Biochemist: The target is a HIRAN domain-containing protein from Nitrosospira briensis: MPLRKNPIPQNVYEWPEHSDEFDIVGELHYQSAIKLLAGANDEHVRSKEYRAFLIPENDNPYDDKAIRVDIEGMVVGYLSREDARSFRRRLGAKKLVNKTTACNAYVTGGRTRNGQKCVYGICLNIKEFGW

The starting binder is: SSFRHFLIIIDSDGNVTVIELTYREYKRIRRLARDGKLVDDDNYILDQYYDPDAYYLRFRFSDGTTLTFIIIEV

Here is the predicted structure of the unmutated complex.
């Protein structure tokens, strides 16, 4: 089955790069897409930086507050329910309600060590929630 | 926030430990579990299950240990 590619958003707000490492969830369901981005199975390949899009998915039948994460037009995961709601508050504070925004991201994991299998993950370089 | 975070550990002998975590502890420990860094080198992830609603994430390790991360919306 070919991977579906979404249109690349244009003219979106860019979140400032932050040293925090903000993990997303659901990557297990998008491993094929993430492997394409990362050049999977080569633990010597340097991790690339990507432009991730944070997309309010208001028509999601399971959670109408979901925030989808796309890289290069491919879904790579979602913010957790908790993080999605916090992120929507952050959008509100910036007067960006329901707007797609972008941030820096990189791929983590995916290496094999002594029989250990690590799945790929996605980390966003935006400020974490909670203190 | 209206979320509470728990980690349930079932070790290889079947002993159960329940730990309430702060948001930041939950995120950090979840990352370490995903990356295989919570266990020694001979113990690796056999499978993962992620609840589509993000309430529930479970890892099963080769030694029989399970880690279950739970978010409760209150």

Structural biologist: Every structure and binding outcome here is a computational prediction, not a measurement.

Biochemist: The first mutant swaps Y to R at position 23 and R to N at position 31. Which way does binding move?

Structural biologist: Predicted binding deteriorates, so the start stays the running best. Both positions lie in the binder's first helix, but neither design docks reliably enough for contacts to explain why.

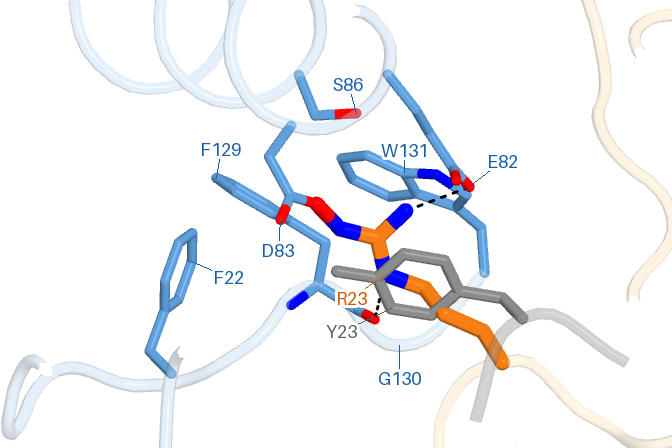
Y to R at position 23, old side chain gray and new orange, with target residues including E82, D83 and F129 in blue. Dashes in these pictures mark polar contacts in a single prediction; the discussion ignores those that don't recur across predictions.

Biochemist: True or false: with K to A at position 27 and D to E at position 35, binding about matches the running best?

Structural biologist: False; it is predicted to be worse. These swaps share that helix, and again there is no dependable pose to interpret.

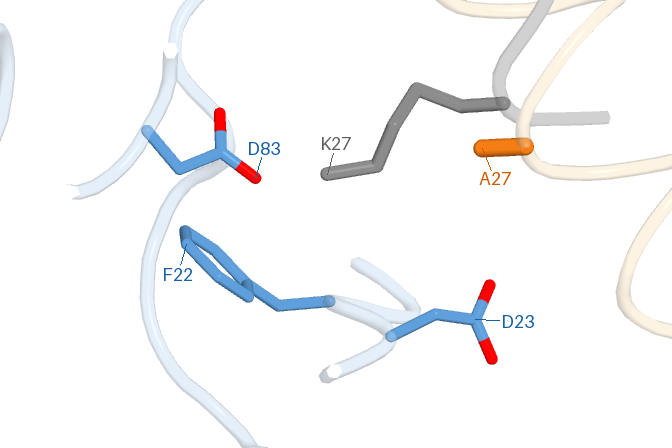
K to A at position 27, with target F22, D23 and D83.

Biochemist: Would D to Y at position 53 be a step backward?

Structural biologist: No, a predicted step forward, and the new running best. The binder now docks convincingly, with this loop tyrosine hydrogen-bonding to target N60 and resting against N60, Y62, A66 and Y78. Its ring probably offers that partly aromatic patch a surface that aspartate cannot.

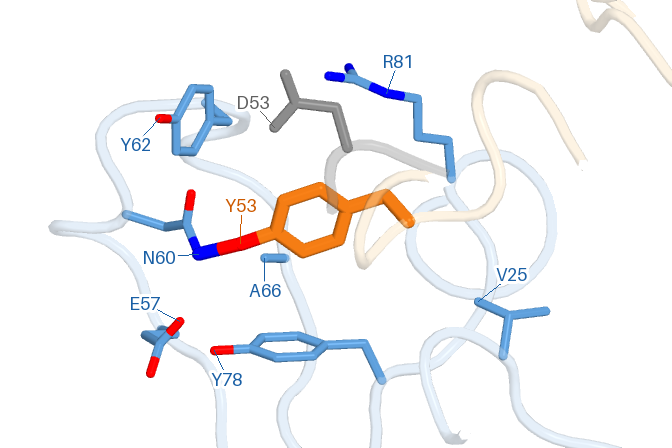
D to Y at position 53, the old binder overlaid on the new pose, with target N60, Y62, A66 and Y78.

Biochemist: With S to E at position 2, would the complex be more or less stable?

Structural biologist: About equally stable in the prediction, so the swap is left out. Neither residue makes a lasting target contact from this loop.

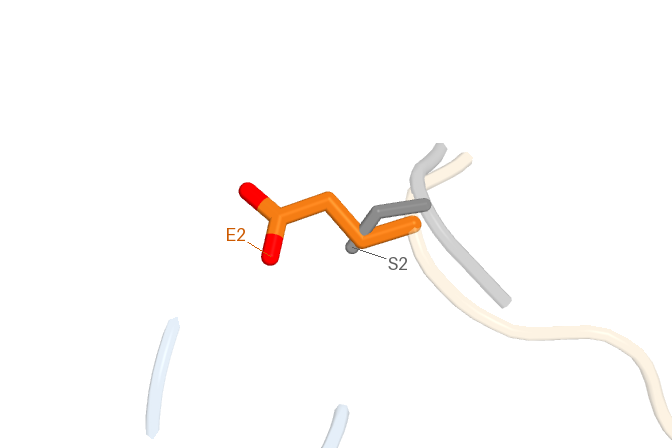
S to E at position 2, with no target residue near enough to draw.

Biochemist: In which direction does G to E at position 36 shift binding?

Structural biologist: Neither, as modelled, so glycine stays. The loop keeps its backbone hydrogen bond to target R113, while glutamate adds a salt bridge there and packing against R113 and C118. The extra contacts bring no evident benefit.

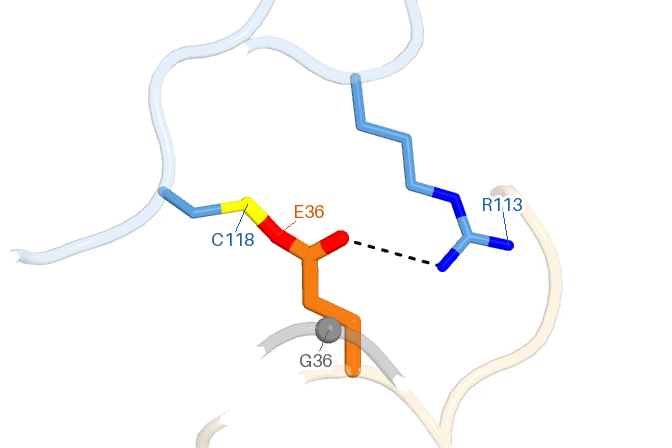
G to E at position 36, with target R113 and C118.

Biochemist: Suppose I claim that Y to D at position 53 with F to Y at position 61 leaves binding about equal.

Structural biologist: False; predicted binding is worse. The tyrosine that lay against target N60 and Y62 is gone, and docking becomes uncertain again. Binder F61, in strand four, had no consistent target contact, so I suspect the reversal at 53, though the swaps come together.

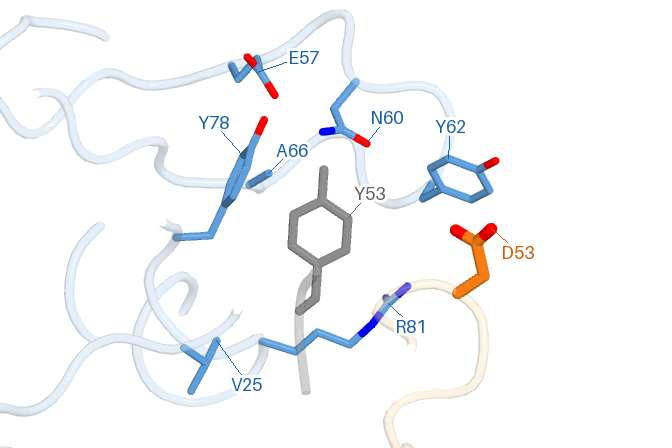
Y to D at position 53, the mutant overlaid on the earlier pose, with target N60, Y62, A66 and Y78.

Biochemist: Is K to E at position 27 a step backward?

Structural biologist: Yes, a large one by prediction. Binder K27 makes a salt bridge with target E128 and a hydrogen bond to the backbone of F129. With glutamate no reliable pose remains, plausibly because attraction becomes repulsion.

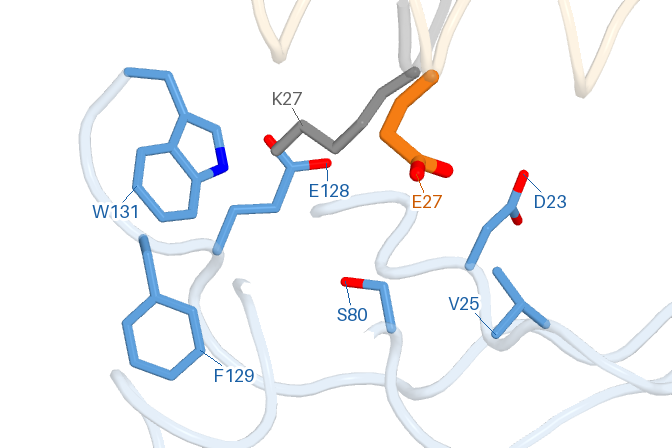
K to E at position 27, with target D23, E128 and F129.

Biochemist: Would G to D at position 36 make the complex more or less stable?

Structural biologist: Computed stability is about the same, so glycine stays again. Like glutamate, aspartate keeps the backbone bond, forms a salt bridge with target R113 and touches C118. Perhaps the cost of shedding water offsets the charge pairing.

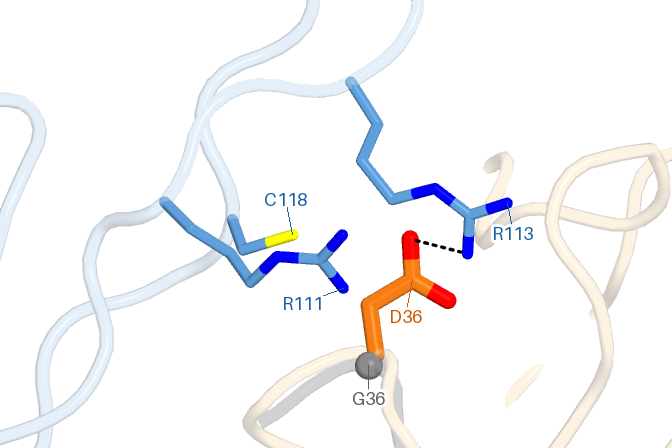
G to D at position 36, with target R111, R113 and C118.

Biochemist: Which way does binding go with R to E at position 24 and K to L at position 37?

Structural biologist: It is predicted to improve, and both swaps enter the running best. In the binder's loop, K37 only grazed target R113, whereas leucine lies against it, possibly helped by losing the positive charge. In the helix, R24 had no regular partner, and its replacement sits near target E128, an apparently unfavorable pairing. Leucine looks the likelier contributor, but neither swap is tested alone.

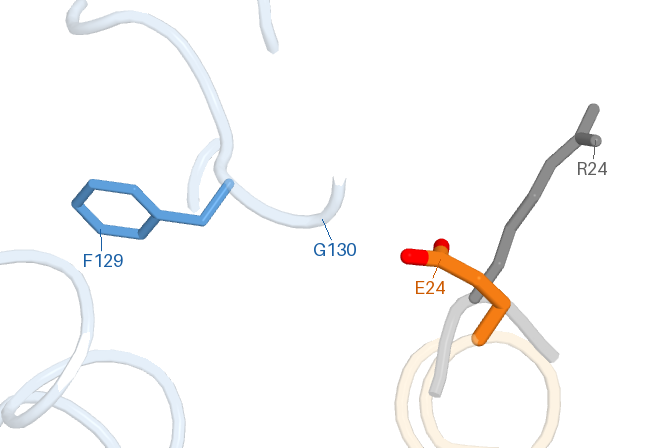
R to E at position 24, with target F129 and G130.

Biochemist: True or false: the mutant with H to R at position 5 binds about as well as the running best?

Structural biologist: False; it is expected to bind worse. This first-strand position trades a hydrogen bond to target E82 for a salt bridge. Despite gains elsewhere, binder Y23 loses its hydrogen bond to target S80 and its packing against D83, so the longer arginine may disturb the neighboring fit.

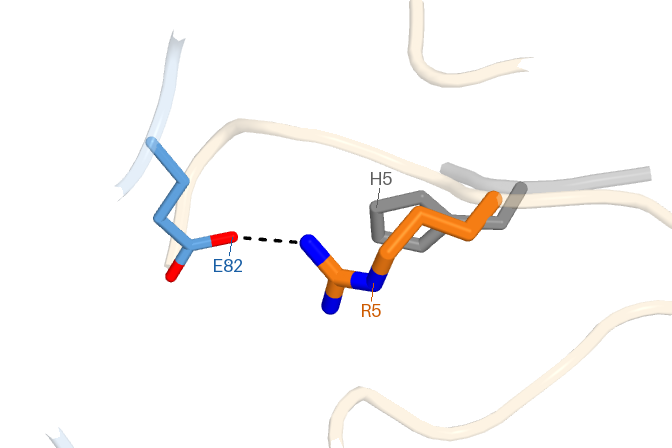
H to R at position 5, with target E82.

Biochemist: Would R to T at position 31 with A to P at position 54 set the binder back?

Structural biologist: Yes, predicted binding worsens greatly, and the pose becomes unreliable. Threonine cannot replace the salt bridges from binder R31 to target E21 and D23. Binder A54 only brushes target R81, but proline could distort strand four. Either swap might be responsible.

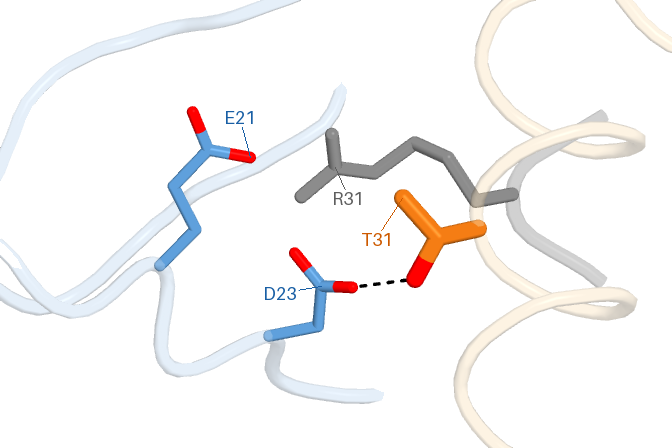
R to T at position 31, with target E21 and D23.

Biochemist: If Q to F at position 48 and P to G at position 52 go in, is the complex more or less stable?

Structural biologist: Far more stable in the prediction, and this becomes the running best. In strand three, glutamine touched target L28; phenylalanine reaches both L28 and V119, a sensible hydrophobic match. In the loop, proline lay against target Y62 and D63, whereas glycine makes a backbone hydrogen bond to R81. Binder Y53 now rests on that arginine too. Added flexibility may let the loop resettle, but I cannot divide the credit.

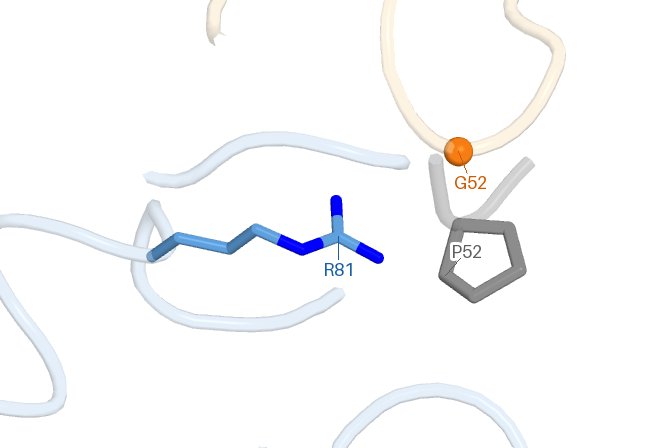
P to G at position 52, the old binder overlaid on the new pose, with target R81.

Biochemist: How does binding shift with R to E at position 31 and Y to Q at position 53?

Structural biologist: Downward, as computed. Position 31 loses its salt bridges to target E21 and D23, and position 53 its packing against target R81. An acid presumably suits that acidic patch poorly, although losing the ring may also matter.

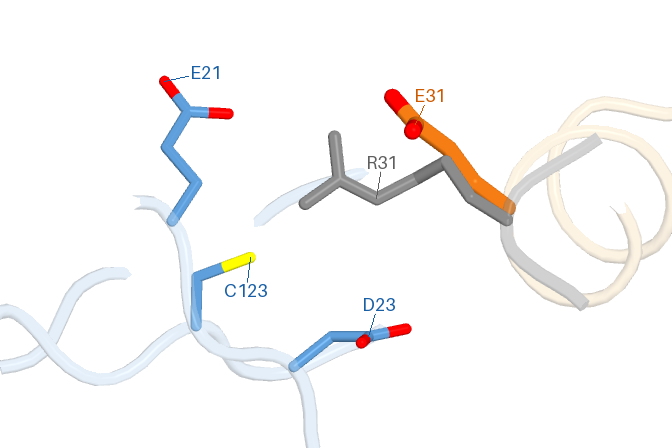
R to E at position 31, with target E21, D23 and C123.

Biochemist: G to V at position 36 leaves binding about equal: true or false?

Structural biologist: False; modelled binding is worse. The backbone hydrogen bond to target R113 disappears. Since glutamate and aspartate preserved it in an earlier design, the trouble may be valine's branching close to the loop backbone.

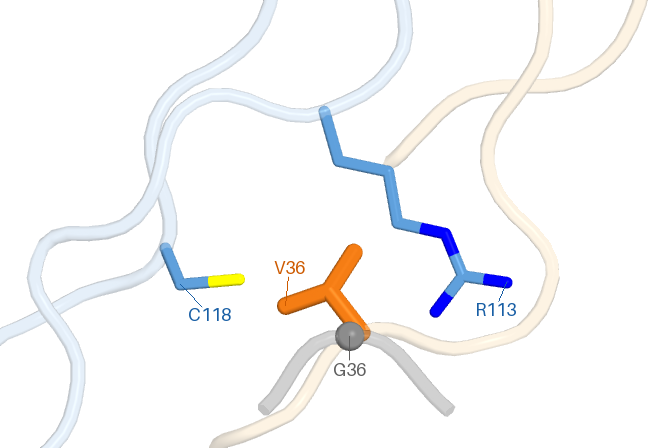
G to V at position 36, with target R113 and C118.

Biochemist: Would N to Y at position 43 be a step backward?

Structural biologist: More like standing still, the prediction says, so asparagine stays. Both loop residues hydrogen-bond to target N114 through the backbone, which probably makes the side chain less important.

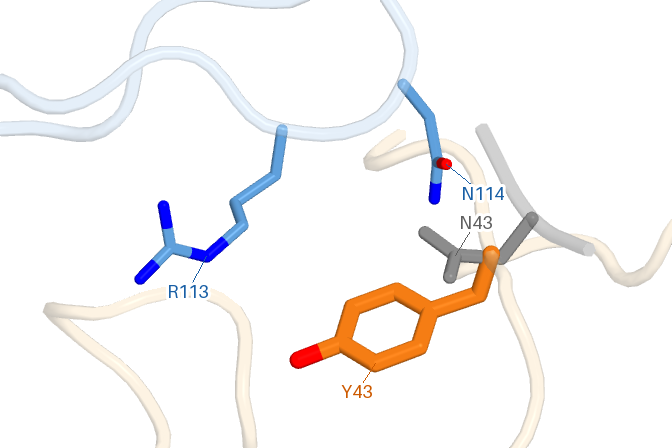
N to Y at position 43, with target R113 and N114.

Biochemist: Is the complex more or less stable with Y to T at position 50 and E to D at position 73?

Structural biologist: Predicted to be less stable. In strand three, tyrosine covers target V25, G26 and L28, with a backbone hydrogen bond to H29; the smaller threonine just touches L28 and H29. In strand five, aspartate gains a salt bridge to target R81 but loses glutamate's hydrogen bond to the E82 backbone. Either loss could contribute.

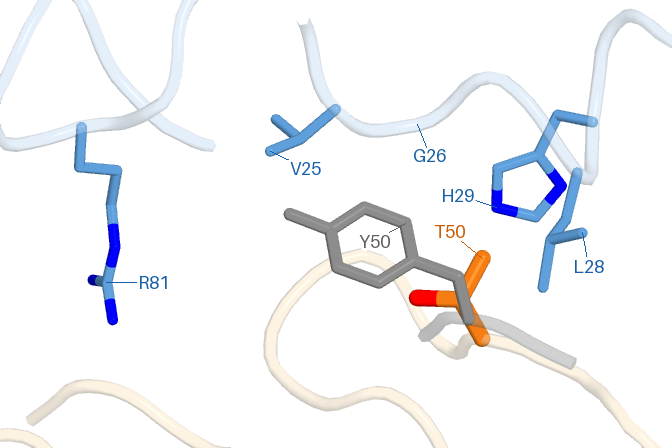
Y to T at position 50, with target V25, G26, L28 and H29.

Biochemist: Which way does Y to F at position 55 move binding?

Structural biologist: Predicted binding deteriorates. From strand four, tyrosine hydrogen-bonds to target E27 and the backbone of G26 while nestling against V25, E27 and L28. Phenylalanine scarcely reaches E27, suggesting that the hydroxyl holds the ring in place.

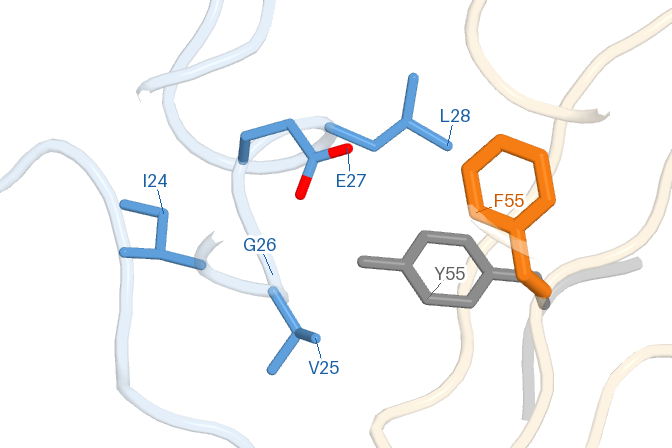
Y to F at position 55, with target V25, G26, E27 and L28.

Biochemist: Which design is best overall?

Structural biologist: The one carrying R to E at position 24, K to L at 37, Q to F at 48, P to G at 52 and D to Y at 53. It is predicted to bind far better than the start: SSFRHFLIIIDSDGNVTVIELTYEEYKRIRRLARDGLLVDDDNYILDFYYDGYAYYLRFRFSDGTTLTFIIIEV

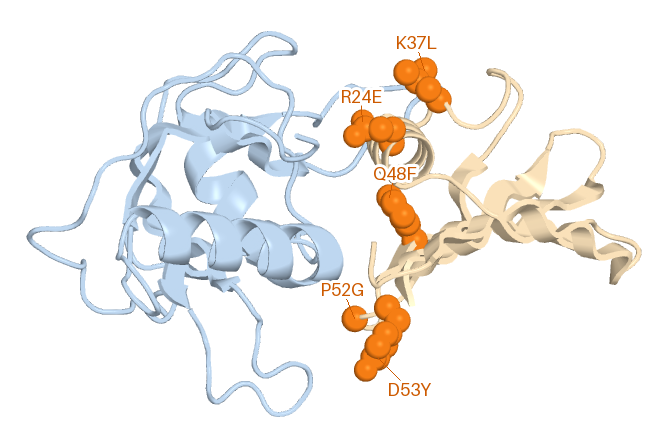
The whole final complex, target pale blue and binder pale orange, with side chains that differ from the start as orange spheres.

Biochemist: So what does this target want from a binder?

Structural biologist: The predictions favor positive helix residues facing its acids: binder K27 at target E128, R31 at target E21 and D23, and R34, never swapped, at target D23. They favor aromatics at binder positions 48, 50 and 55 around target L28, with a hydroxyl at 55. Binder Y23 meets target S80 and D83, binder G52 and Y53 meet target R81, and binder G36 holds a backbone bond to target R113. Several of these preferences rest on paired swaps.

The predictions argue against acids at binder positions 27 and 31, aspartate at 53, valine at 36 and arginine at 5. They favor preserving the existing fit over simply adding salt bridges.